# Designing a minibinder for a Rieske domain protein

The target is a Rieske domain-containing protein from Alphaproteobacteria.

Target sequence: MEHDVCALADLPDGGKLRVDAGGEDVLLCRSSSDIRAVRNMCTHAASTLEEGRLRNGILSCPLHGARFDLSDGGRCLGGAGYRPLTLFPVRVADGRVLVTVEG

The starting binder is a helical minibinder of 94 residues: MSRAMRIFLIILELFRRILEAYERIARESGDAELLAYAAFFRSQYDYIREVIQEMMENGQDDDYDALLFYLRNLYYMTLLMVELVERYRRRQRQ

The two are predicted to dock like this:
């Protein structure tokens, strides 16, 4: 199901925004025109990611710094073999950000 | 160079030394968990070094939020190194 979660203006370049999409805790991450939506939970350690650092499309967890490449399916970098972040489909329409979560 | 960056670089060097000690323990033990985490910690150290180098090259050595973020990463990784070594030692006593 697709959810209107925010205005595009609420998500500046390099910004992150924590939103609710149908009960799912979602973190929006923007790098230039690229907007990604992830489940807001690090797969390395029990931490949400809104206090993380977004740099060049890579989201770093605020605890041990686990790095997730959002342009490559949320894959964890650094050879540790942790599961990727769950990504949700995103589109922008009429200045709104829309996130699709299953159910 | 900002005072915060100078202090961070000292802490980063201390972390590098701790990481080398952890890596020696992992190699000598041959333990799969210690070795897997050694690769992770080394990758994180290399990445943080790269980010700090870029910050210095771009005149961002006073980005205190970034420095604090990476300082927390170094701190929690050090705590995890200690936990992993202790966990390994407990396994050897059984």

The target's site combines strands, bearing R53, R55 and R67, with loops, bearing H44, P62, L63, H64 and Y82. The binder faces it with helices 2 and 3. All structures and outcomes here come from computation rather than measurement.

Each mutant is made from the running best, initially the starting binder. In the problems and solutions, residues belong to the binder unless marked as the target's.

## 1. Q44N and Y76N

Problem: Q44, in helix 2, hydrogen-bonds to target R67 and the backbone of target G65. Y76, in helix 3, rests against target L63. Is the Q44N/Y76N mutant worth pursuing for binding?

Solution: Yes, it is predicted to bind better and becomes the running best. Both asparagines keep those contacts and add backbone hydrogen bonds, N44 to target H64 and N76 to target L63. Short amides may suit this exposed backbone, though neither mutation can be credited alone.

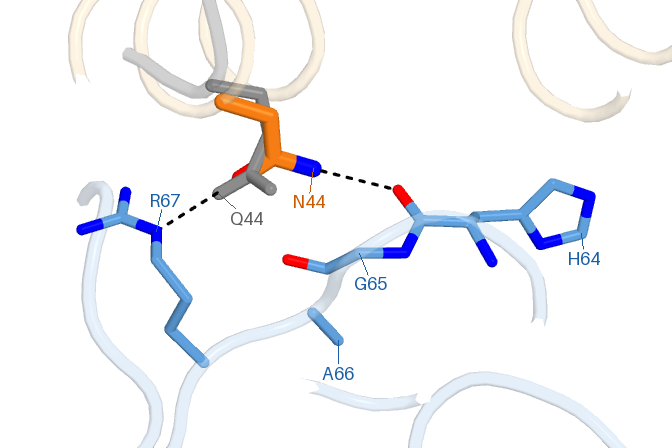
Q44N beside target H64, G65, A66 and R67, with the old side chain gray, the new one orange and target residues blue. Dashes in these pictures mark polar contacts in a single prediction; the text counts only contacts that most of the models share.

## 2. R72K

Problem: R72, in helix 3, only grazes target E51, P62 and L63. If I introduce R72K, does binding go down?

Solution: No, predicted binding holds about steady, and R72 stays. Lysine just brushes target L63, so this charge-preserving swap probably has little to disturb.

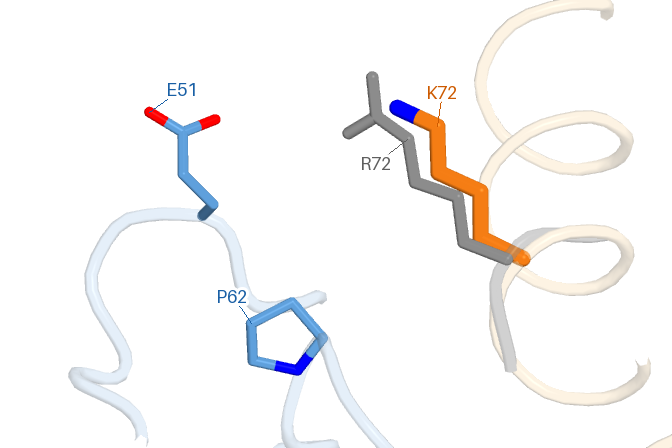
R72K beside target E51 and P62.

## 3. M1L and M77T

Problem: M1 has no lasting target contact, while M77, in helix 3, lies against target H64. Do M1L and M77T make the association less stable?

Solution: Yes, the modelled association is less stable, and neither is kept. L1 remains uninvolved, T77 hardly reaches target H64, and F40 and N44 lose their contacts with that histidine. Threonine is probably too short to replace methionine here.

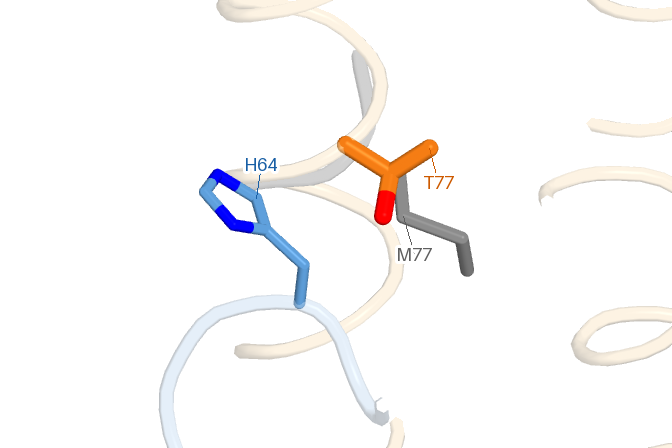
M77T beside target H64.

## 4. Y47D and M77T

Problem: Y47, in helix 2, leans on target R67, and M77 on target H64. Do Y47D and M77T make this a better binder?

Solution: No, the prediction is a worse one, so it is set aside. D47 still touches target R67 and gains a salt bridge to target R55, but D63 loses its bridge to target R53. Packing around target H64 thins again, which may outweigh the new charge pair.

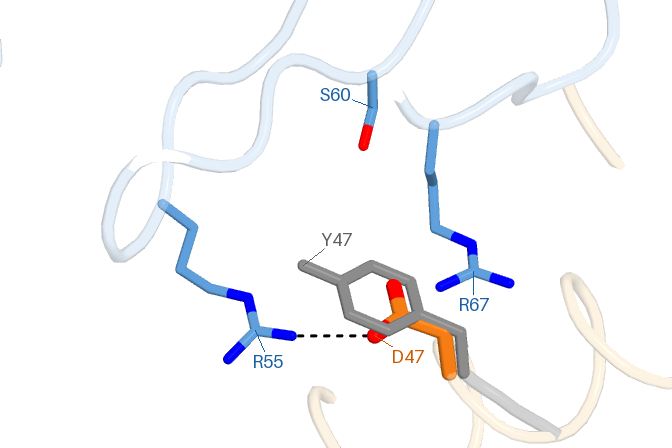
Y47D with target R55, S60 and R67.

## 5. S43Y and Y47E

Problem: S43, in helix 2, hydrogen-bonds to target R67 and touches target G78; Y47 meets the same arginine. With S43Y and Y47E, is binding tightened or loosened?

Solution: Greatly loosened, by the prediction, and both are dropped. No reliable bound arrangement emerges. Tyrosine might crowd the serine's space, or glutamate might poorly replace an aromatic ring.

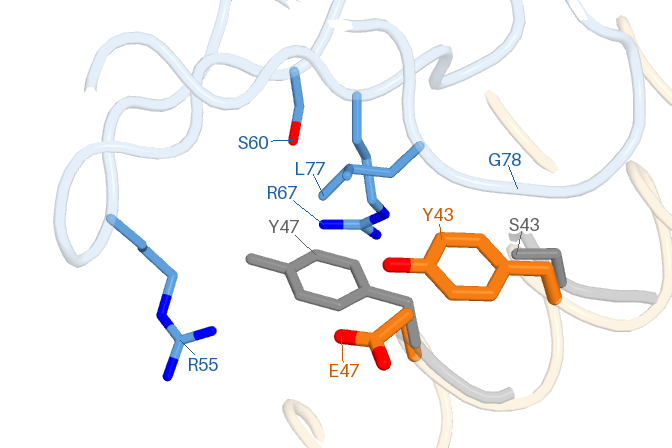
S43Y and Y47E with target R55, S60, R67, L77 and G78.

## 6. F69D and R72T

Problem: F69, in helix 3, covers target G52, R53, S60, C61 and P62, while R72 skims the site's edge. Is the F69D/R72T mutant worth pursuing?

Solution: No, it is predicted to bind far worse. D69 forms a salt bridge with target R53 but leaves the rest of the patch, and T72 remains peripheral. A charge pair apparently cannot replace the ring's broad coverage.

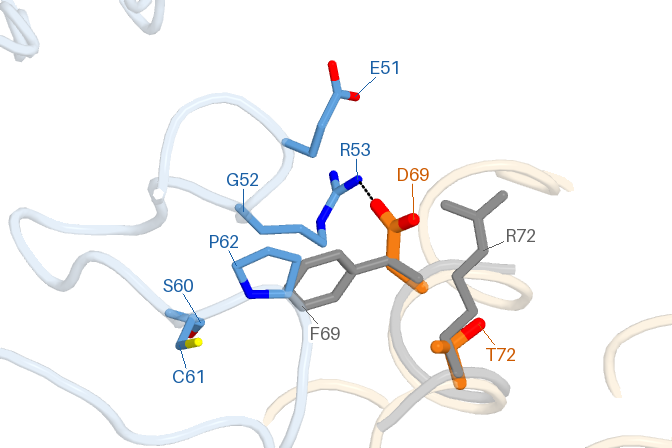
F69D and R72T with target E51, G52, R53, S60, C61 and P62.

## 7. N44S

Problem: N44 hydrogen-bonds to target R67 and the backbone of target H64 and G65. If I introduce N44S, does binding go down?

Solution: Yes, computed binding drops sharply, so N44 stays. Serine makes none of those bonds and only grazes target G65 and R67. This lone mutation suggests that the position needs an amide's reach and its ability to both donate and accept hydrogen bonds.

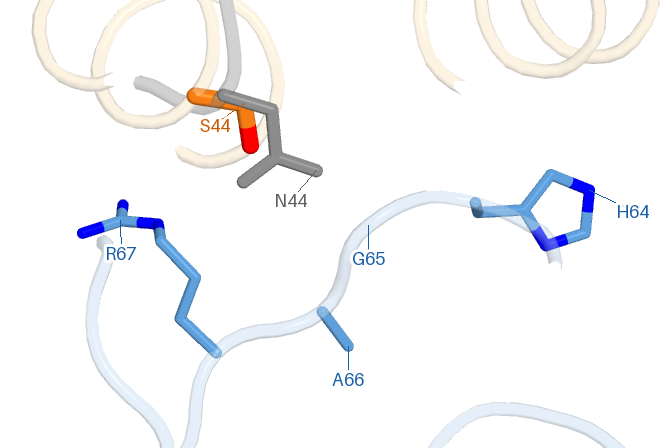
N44S with target H64, G65, A66 and R67.

## 8. A66G and N76L

Problem: A66, in helix 3, brushes target R53. N76 touches target L63 and hydrogen-bonds to its backbone. Do A66G and N76L destabilize the association?

Solution: No, predicted stability is about the same, and the running best stands. L76 loses the hydrogen bond but still nestles against target L63, so nonpolar contact may compensate.

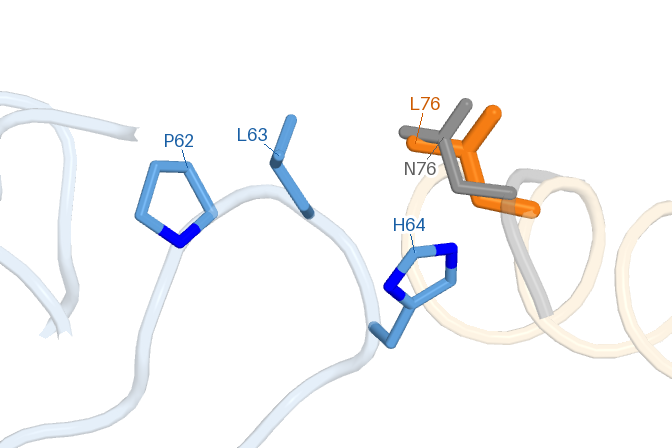
N76L beside target P62, L63 and H64.

## 9. D63P and N76E

Problem: D63, in a binder loop, forms a salt bridge with target R53, and N76 bonds to the backbone of target L63. Do D63P and N76E improve the binder?

Solution: No, it is predicted to be far worse and is discarded. The binder cannot be placed with confidence, so the cause is uncertain. Proline removes a charge and constrains the loop, while charged glutamate cannot donate a hydrogen bond as asparagine can.

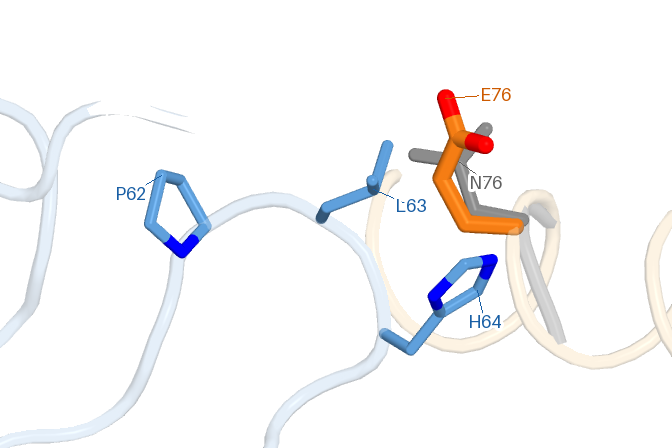
N76E, laid onto the earlier design's pose, with target P62, L63 and H64.

## 10. V51M and F69Y

Problem: V51, in helix 2, contacts target R55, and F69 covers the patch around target S60. Do V51M and F69Y tighten or loosen binding?

Solution: They loosen it greatly in the model, and neither is kept. Y69 hydrogen-bonds to target S60 and the backbone of target R53 and C61, but M51 scarcely meets target R55. D63 loses its salt bridge, and N73 its contacts with target C61 and G65. Accommodating the larger side chains may cost more than the new bonds return.

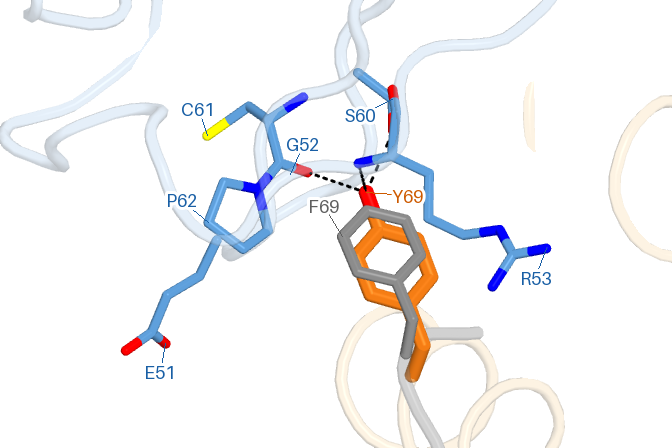
F69Y with target E51, G52, R53, S60, C61 and P62.

## 11. N73E and N76Y

Problem: N73, in helix 3, hydrogen-bonds to the backbone of target C61, P62 and L63 and lies against target H64 and G65. N76 also engages target L63. Is the N73E/N76Y mutant worth pursuing?

Solution: No, its predicted binding is far worse, with no dependable model of the complex. The starting binder accommodates Y76, so a longer, charged side chain at position 73 is the likelier cause.

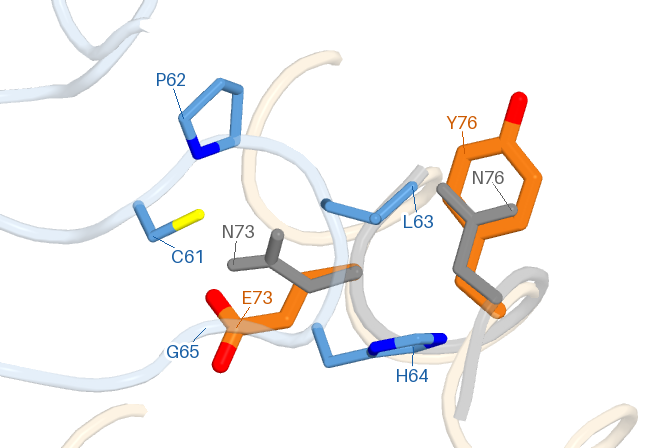
N73E and N76Y with target C61, P62, L63, H64 and G65.

## 12. I10R and Y37H

Problem: I10, in helix 1, makes no consistent target contact, and Y37, in helix 2, hydrogen-bonds to target Y82. If I introduce I10R and Y37H, does binding go down?

Solution: No, predicted binding goes up, and both join the running best. H37 keeps the bond to target Y82, R10 finds no steady target partner, and Y70 loses its hydrogen bond to target R53. These contacts do not explain the gain.

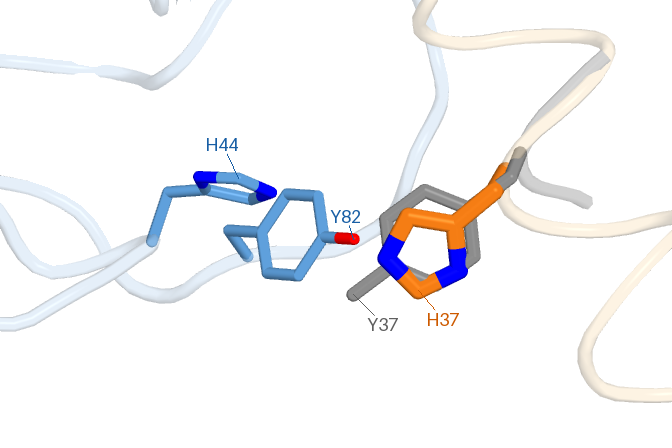
Y37H beside target H44 and Y82.

## 13. E54Y and L80Q

Problem: E54, in helix 2, forms a salt bridge with target R55, and L80, in helix 3, rests on target H64. Do E54Y and L80Q make the association less stable?

Solution: Yes, much less stable by prediction, so both are dropped. Y54 only skims target R55. Q80 still touches target H64 and hydrogen-bonds to target H44, but F40 leaves target H64 and D63 loses its salt bridge. The lost charge pairs and packing probably outweigh the added bond.

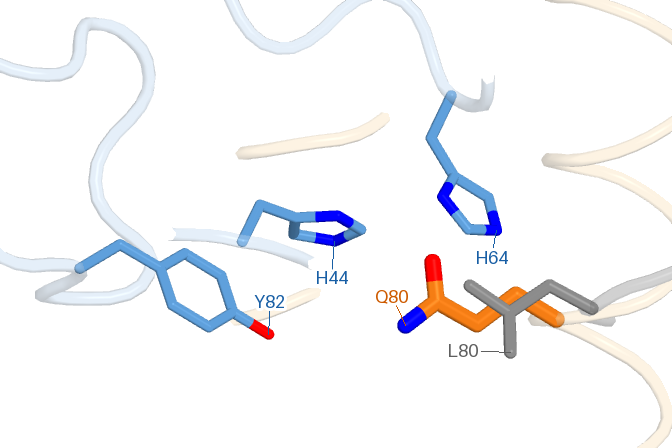
L80Q with target H44, H64 and Y82.

## 14. Y70Q

Problem: Y70, in helix 3, lies against target R53. Does Y70Q make this a better binder?

Solution: No, a far worse one is predicted, and Y70 stays. The mutant's placement is too uncertain to read contacts from. Tyrosine's flat ring plausibly supports the arginine in a way that flexible glutamine cannot.

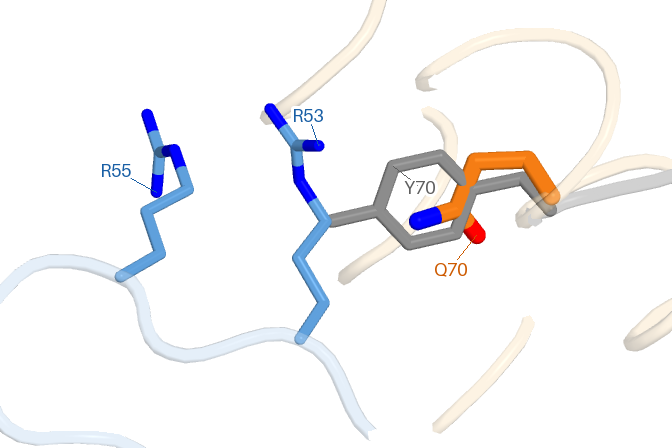
Y70Q, laid onto the earlier design's pose, with target R53 and R55.

## 15. F40M and Y47D

Problem: F40, in helix 2, contacts target H44, H64, A66, A80 and Y82, and Y47 meets target R67. With F40M and Y47D, is binding tightened or loosened?

Solution: Loosened, in the model, so the running best stands. M40 misses target H64 and A66, and D47 touches target R67 without forming a salt bridge. Y70 regains its hydrogen bond to target R53, while D63 loses its bridge there. Losing either aromatic ring could account for the decline.

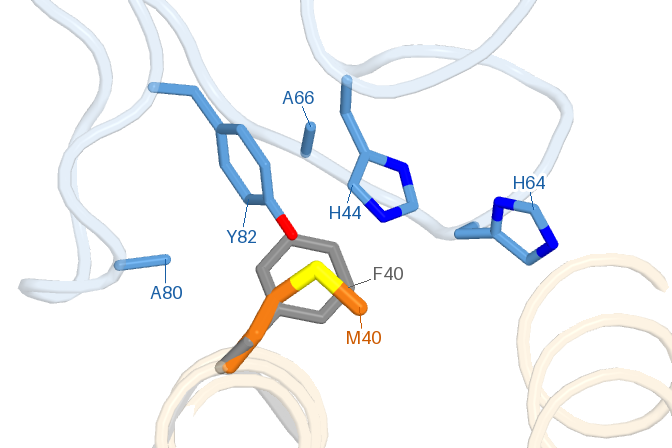
F40M with target H44, H64, A66, A80 and Y82.

## 16. N73V

Problem: N73 bonds to the backbone of target C61, P62 and L63 and touches target H64 and G65. Is the N73V mutant worth pursuing?

Solution: Yes, it is predicted to bind better and becomes the running best. V73 stays against target H64 and G65 but gives up the hydrogen bonds, and F69 loses touch with target C61. Contacts alone do not explain the gain; a compact nonpolar group may be cheaper to bury than an amide that must shed water.

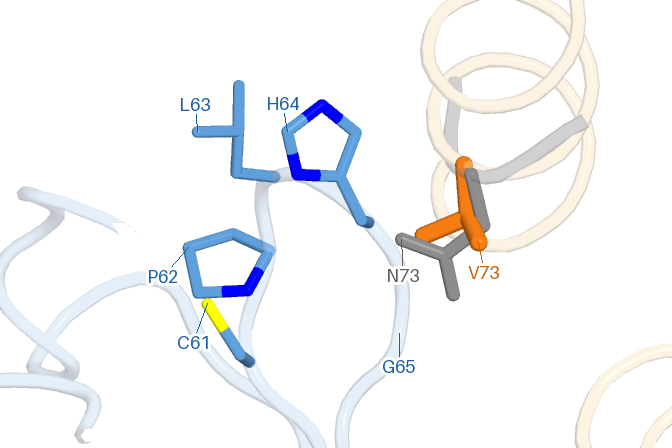
N73V with target C61, P62, L63, H64 and G65.

## What this target wants

The overall best carries I10R, Y37H, Q44N, N73V and Y76N and is predicted to bind far better than the start. Its interface is confidently modelled, with binder H37 now hydrogen-bonding to target H44.

Final sequence: MSRAMRIFLRILELFRRILEAYERIARESGDAELLAHAAFFRSNYDYIREVIQEMMENGQDDDYDALLFYLRVLYNMTLLMVELVERYRRRQRQ

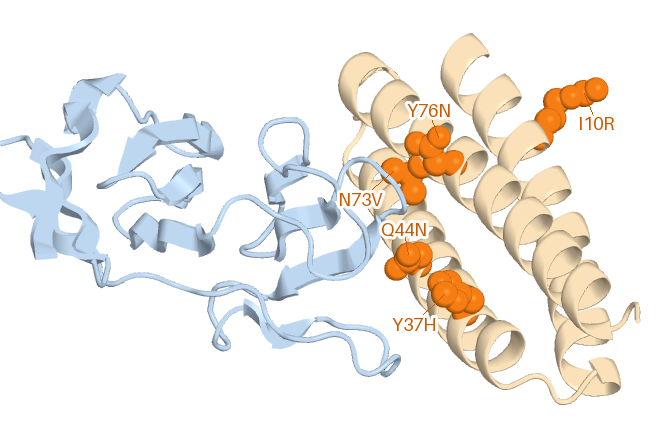
The whole final complex, with the target pale blue, the binder pale orange and side chains that differ from the start as orange spheres.

The predictions most directly favor three binder choices: asparagine at 44 to bond with the target's backbone and R67, tyrosine at 70 against target R53, and compact, nonpolar valine at 73 against target H64 and G65.

Less certainly, because the evidence comes from paired mutations, they favor phenylalanine at binder positions 40 and 69, a small polar residue at 43, an aromatic ring at 47, and nonpolar M77 and L80 around target H64. They also favor keeping binder V51 and E54 beside target R55, and binder D63 paired with target R53. Position 72 tolerates lysine, and 76 appears to accept leucine as well as asparagine.

The predictions disfavor serine at 44 and glutamine at 70, and mutants carrying threonine at 77 or glutamate at 73 or 76 also fare worse. More broadly, they disfavor trading established packing for a new hydrogen bond or salt bridge.